Client: The target is a SurA N-terminal domain-containing protein from unclassified Candidatus Aminicenantes, possibly just one domain of it: MAPVLLLLWLHPGQPQVVDCIVAEVNGKALTLTDVRILQEFAIGPEHKDGDPPVTLRQTLEEAINRRVVIDLVREDIEVTKKETDDLLLLWKGRFEAEQWQERLAAYGLQEEALRPYLEEVIRYIKTIDLRFGRGVDVSRQDIERYYEEEYRPFERSLGREPKPLVQAAAEIEDRLKSEKAGQQATTWVRSLRAQAEVRINDRCLEQAR

The starting design is a 68-residue minibinder: MKKLFNLMKKYVKAVRRGDEEKEEELYEKLAEEYKKDSEKSSEWVFKVLAYIVGEPAERVLEKLKRRA

Where does it sit?

Consultant: Structures and binding outcomes here are a model's in silico predictions, not measurements. The binder's third helix lays W44, V48, Y51 and I52 across a hydrophobic patch that includes target L87, W91, V121, I122 and I125, while binder K47 forms a salt bridge with target D129. The first helix reaches target E46, D49 and the stretch from D86 to G93. The fourth lies near target S178.

Client: Does R59→L reduce the binder's hold on the target?

Consultant: No, the predicted hold is essentially unaffected. Binder R59, in the fourth helix, touches target S178 and sits near the like-charged R175. Leucine removes that charge pairing and rests against target K177 and S178, but a backbone hydrogen bond to S178 goes. The changes may offset each other, and the starting design stays.

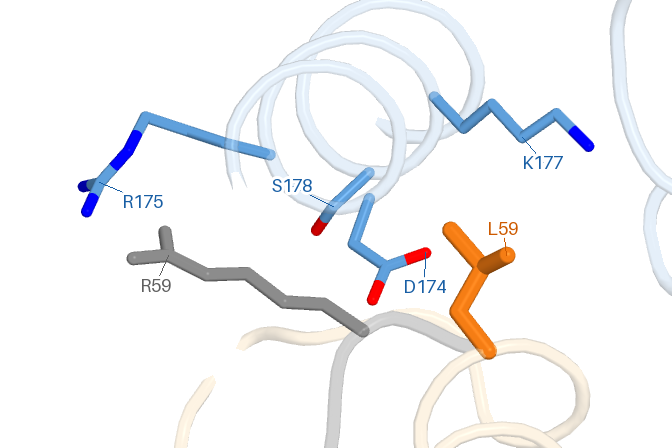
R59→L beside target D174, R175, K177 and S178, with the old side chain gray, the new one orange and target residues blue. Only one of the repeated predictions is pictured each time, with dashes for its possible hydrogen bonds; the discussion ignores those that don't recur across predictions.

Client: Would the V12→Y mutant be preferred over the starting design?

Consultant: No, neither is predicted to bind better. Binder V12, in the first helix, leans on target E46, whereas the larger tyrosine finds no lasting partner. That valine contact seems dispensable, and the mutation is not kept.

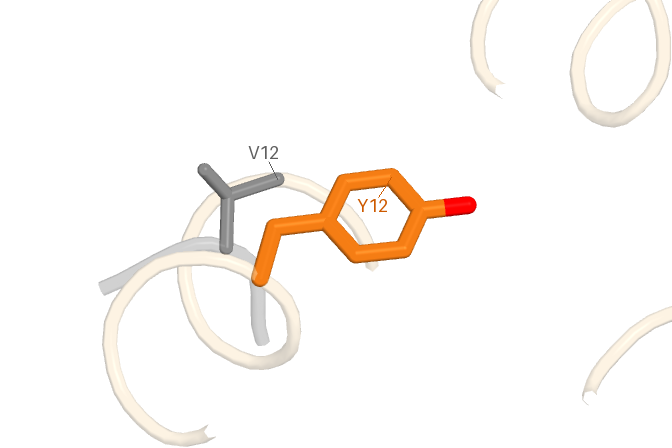
V12→Y, with the old binder laid onto the new pose and no target residue near enough to draw.

Client: True or false: R59→E binds less tightly than the starting design.

Consultant: False; predicted binding is roughly equal, so arginine stays. A negative charge might seem suited to target R175, but the glutamate forms no salt bridge and only touches target S178.

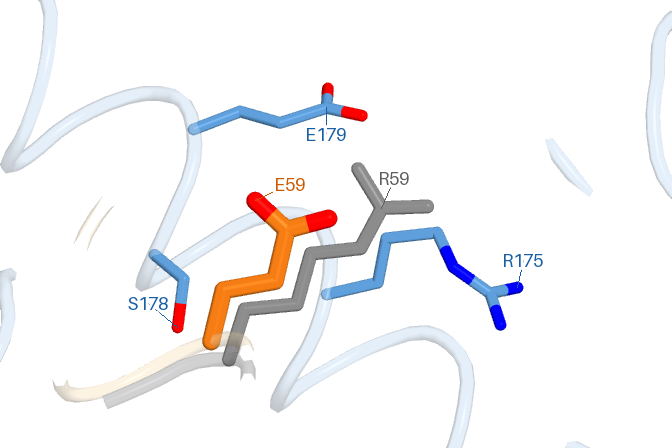
R59→E with target R175, S178 and E179.

Client: Does E55→L loosen the binder's hold?

Consultant: No, the predicted hold becomes firmer, making this the best design so far. Neither side chain at this fourth-helix position touches the target steadily, but the pose shifts. Binder V48 gains target W91 and V121, and binder W44 gains target D129, while the first helix gives up contacts with target E46, D86 and L90. The benefit may be indirect, through better seating of the third helix.

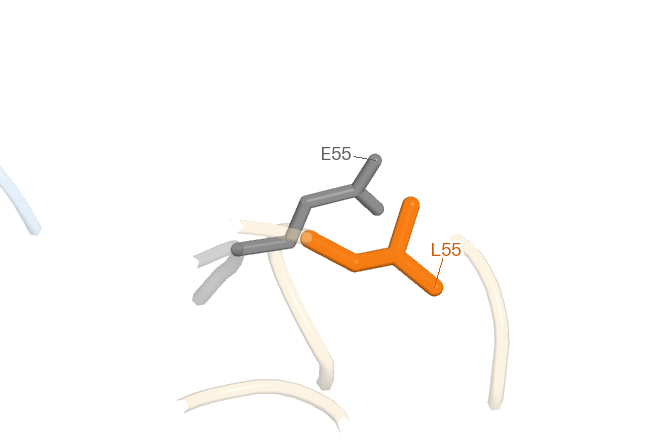
E55→L, with no target residue close enough to show.

Client: Would F5→T be preferred over that design?

Consultant: No, the best design so far is predicted to bind better, and it stays. In its shifted pose, binder F5 in the first helix lies against target R94. With threonine, the model cannot place the binder reliably, so the new contacts are unknown. A small polar side chain probably cannot replace the ring's broad surface.

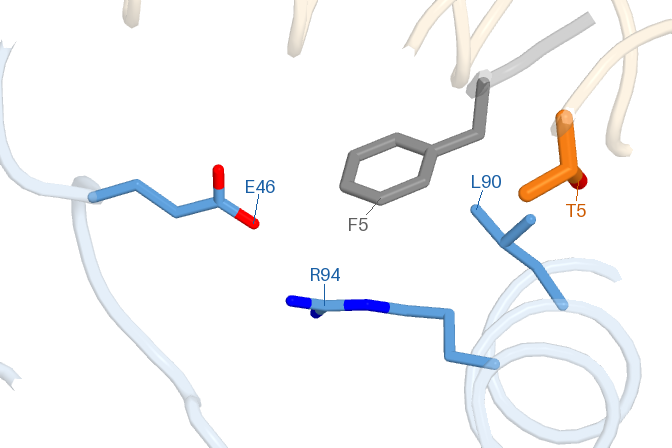
F5→T laid onto the earlier design's pose, with target E46, L90 and R94.

Client: True or false: E20→L binds less tightly than the best design so far.

Consultant: False; computed binding is about equal, and the mutation is dropped. Binder E20, in the second helix, forms a salt bridge with target R160 but lies near the acidic E155. Leucine instead meets target Y151 and I172, apparently an even trade of mixed electrostatics for hydrophobic contact.

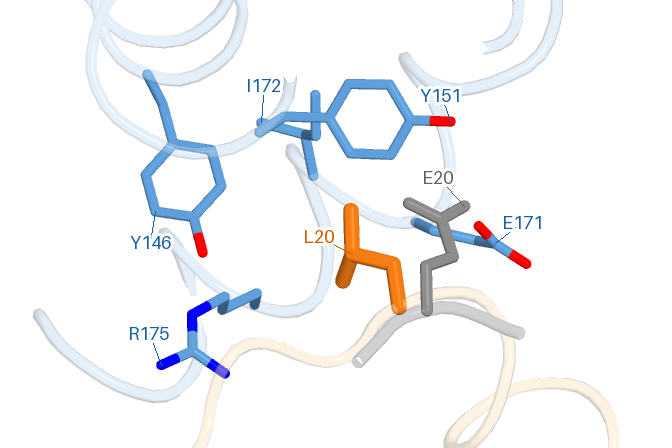
E20→L, with the old binder laid onto the new pose, beside target Y146, Y151, E171, I172 and R175.

Client: Does R59→H weaken the hold?

Consultant: No, the modelled hold is much the same, so R59 remains. Arginine now rests against target R175 despite their like charges, while histidine only grazes target E171, D174, R175 and S178. Together with leucine and glutamate, this suggests that little depends on this side chain.

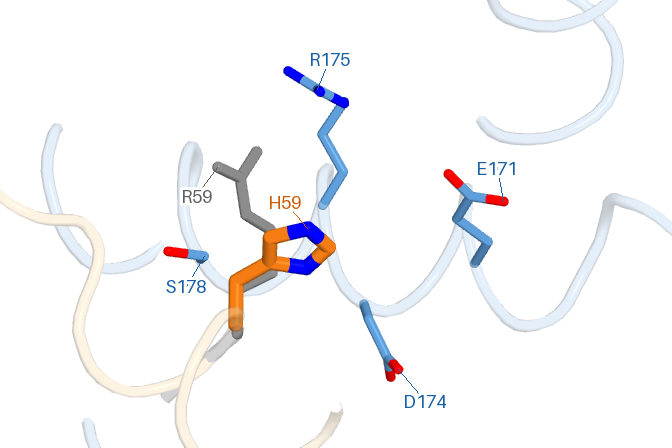
R59→H with target E171, D174, R175 and S178.

Client: Would F5→Y be preferred for engaging the target?

Consultant: Yes, it is predicted to bind better, and it joins E55→L in the best design so far. Tyrosine keeps the ring against target R94 and adds hydrogen bonds to target E46 and R94. Binder K13 also gains a salt bridge with target D49. A plausible reading is that this charged spot suits a ring with a polar tip, whereas threonine offers a hydroxyl without the reach or surface.

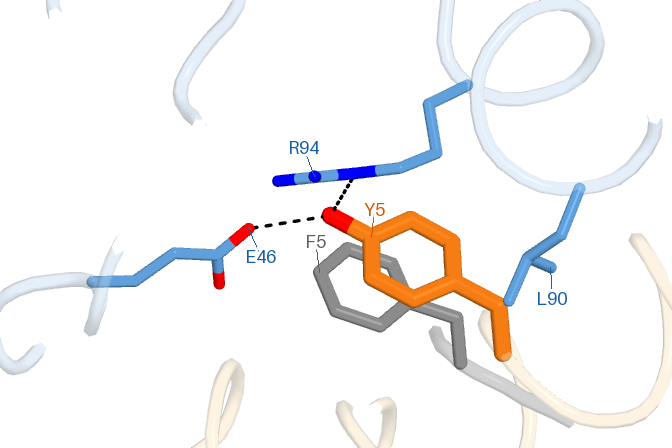
F5→Y with target E46, L90 and R94.

Client: True or false: E20→K/S41→H/S42→M binds less tightly than the best design so far.

Consultant: False; it is predicted to bind more tightly, and all three mutations carry forward. Binder K20 trades the glutamate's salt bridge with target R160 for one with target E171, though it remains beside the positive R160. In the third helix, binder S41 only brushes target D86, while histidine hydrogen-bonds to it and touches target K82. Binder S42 skims target E83 and D86, and methionine there has no steady partner.

Elsewhere, binder K9 pairs with target D49 and the backbone of binder G18 bonds to target R160, while binder Y5 loses its hydrogen bond to target R94. The new polar contacts may help, but no single mutation can take the credit.

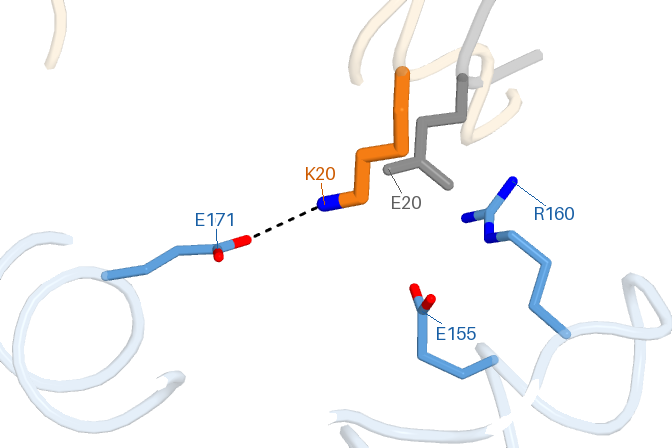
E20→K with target E155, R160 and E171.

Client: Does P56→E reduce how well the binder holds on?

Consultant: No, the expected hold is firmer, and this becomes the best design so far. The contacts do not explain why. Binder P56, in the fourth helix, has no steady target contact at this stage, nor does the glutamate, and binder K9 loses its salt bridge with target D49.

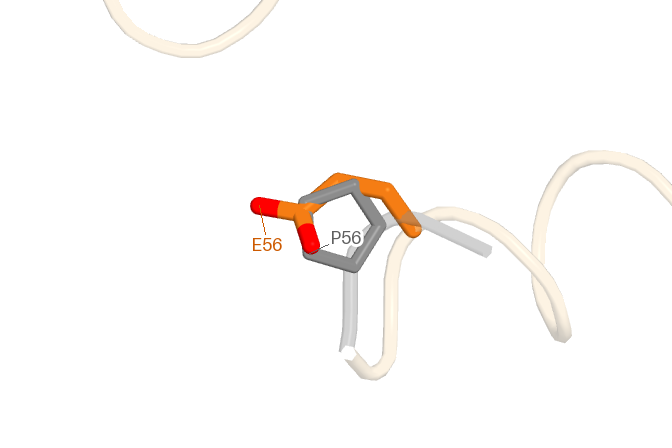
P56→E, with no target residue within drawing distance.

Client: Would M1→E/R17→G/Y51→W be preferred over that design?

Consultant: No, the best design so far is predicted to bind far better, and it stays. Binder Y51 nestles among target G44, P45, V121, Y124 and I125 while hydrogen-bonding to target E62 and R66. Tryptophan keeps much of the packing but loses both bonds. At the binder's N-terminus, M1 covers target D86, L89 and L90, whereas glutamate hardly reaches the leucines. Binder position 17 is marginal either way, near target L158.

Losing the tyrosine hydroxyl and the methionine packing could both hurt, and glycine can destabilize a helix, but this mutant cannot separate those effects.

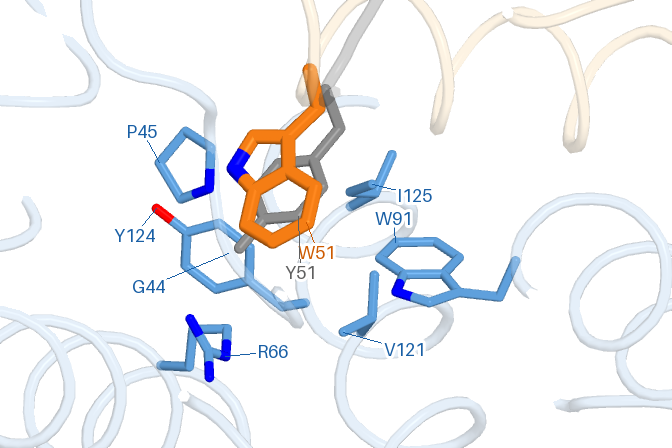
Y51→W with target G44, P45, R66, W91, V121, Y124 and I125.

Client: True or false: Y5→W/K9→R/H41→Y binds less tightly than the best design so far.

Consultant: True, it is predicted to bind far less tightly and is discarded. Binder Y5 and K9 both engage target E46, through a hydrogen bond and a salt bridge respectively. The mutant adopts a different pose, in which neither replacement keeps a steady contact. Binder position 41 leaves target D86 for R94 and the backbone of L90. The larger side chains may not fit the earlier arrangement, though the blame cannot be assigned to any one.

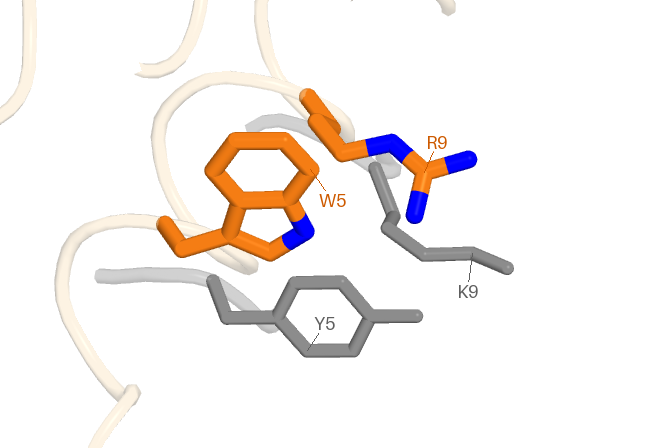
Y5→W/K9→R, with the old binder laid onto the new pose and no target residue near enough to draw.

Client: Does K20→H/H41→R/R59→H loosen the hold?

Consultant: No, the predicted hold is about unchanged, and none is kept. Binder H20 replaces the salt bridge to target E171 with hydrogen bonds to target E155 and R160. Binder R41 still engages target D86, now by a salt bridge, and binder H59 retains target R175 and S178. These positions seem to accept alternative polar pairings.

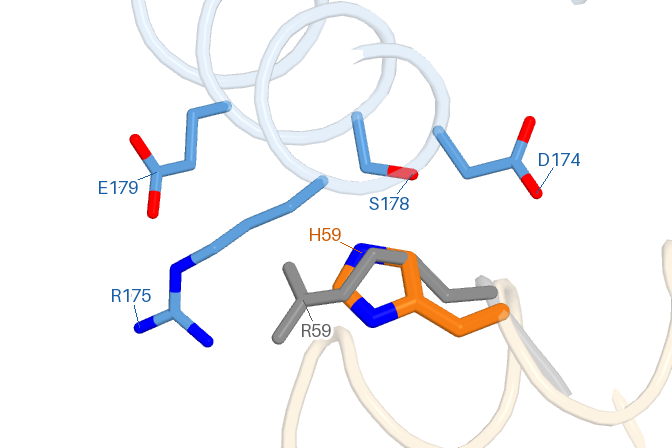
R59→H with target D174, R175, S178 and E179.

Client: Would K47→Y be preferred over the best design so far?

Consultant: No, the lysine version is predicted to bind far better, so it stays. Binder K47, in the third helix, forms a salt bridge with target D129. Tyrosine lies against target D129 and I125 but cannot supply the charge, and binder R59 also loses touch with target D174. As this is a single mutation, it suggests that the salt bridge matters much more than extra packing here.

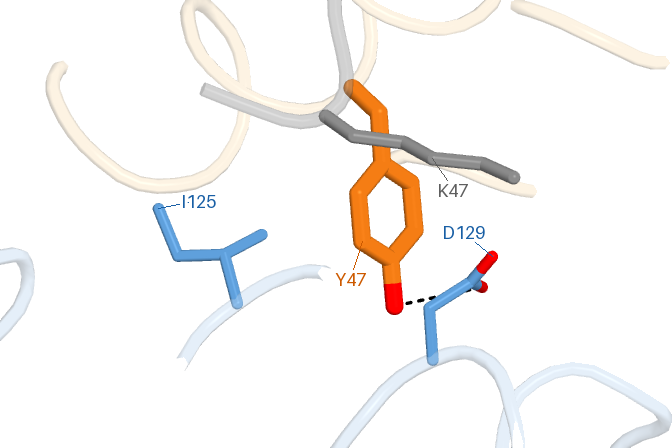
K47→Y with target I125 and D129.

Client: True or false: Y5→E/Y51→L/I52→K binds less tightly than the best design so far.

Consultant: True, predicted binding is far weaker, and the mutant is set aside. No reliable pose emerges, so only the old contacts offer clues. Glutamate would put a negative charge where binder Y5 bonds to target E46. Leucine cannot make binder Y51's hydrogen bonds to target E62 and R66. Lysine would bring a charge to where binder I52 meets the hydrophobic target L90 and W91. Any of these could contribute.

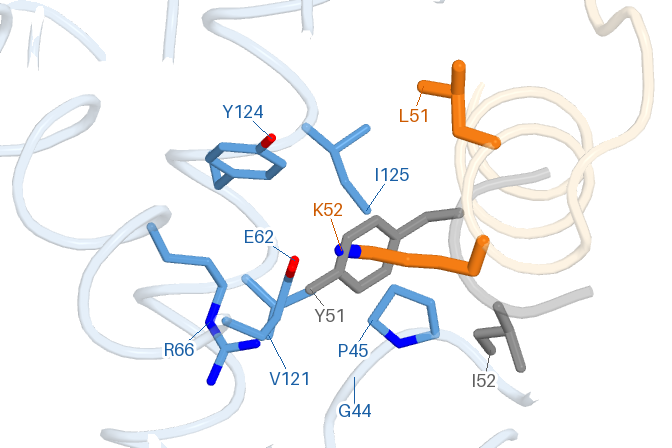
Y51→L/I52→K laid onto the earlier design's pose, with target G44, P45, E62, R66, V121, Y124 and I125.

Client: Which design comes out best overall?

Consultant: The one carrying F5→Y/E20→K/S41→H/S42→M/E55→L/P56→E. It is predicted to bind far better than the starting design, with a confidently modelled interface. Its sequence is: MKKLYNLMKKYVKAVRRGDKEKEEELYEKLAEEYKKDSEKHMEWVFKVLAYIVGLEAERVLEKLKRRA

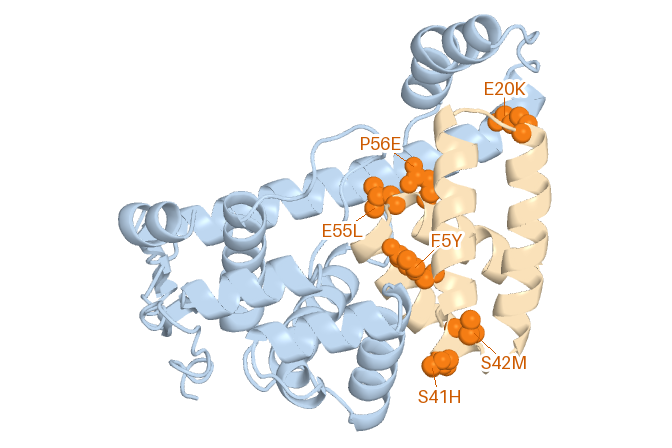
The whole final complex, with the target pale blue, the binder pale orange and side chains that differ from the start as orange spheres.

Client: What does this target want from a binder?

Consultant: The predictions favor a hydrophobic helix face, here binder W44, V48 and I52, over target L87, L90, W91, I122 and I125, although that rests mainly on contacts. Beside it, they favor a positive side chain at binder position 47 for target D129, and tyrosine at binder position 5 for target E46 and R94. Single mutations support both. Tyrosine also appears to suit binder position 51, where it combines packing with hydrogen bonds to target E62 and R66, but its replacements come only alongside other mutations.

Around that core, the predictions favor a hydrogen-bond donor at binder position 41 for target D86 and tolerate varied side chains at binder positions 20 and 59. They also prefer binder L55 and E56, although neither touches the target steadily. They argue against giving up the charge at binder position 47 or the ring at position 5 and, less certainly, against replacing Y51, putting a charge at position 52, or enlarging positions 5, 9 and 41 together.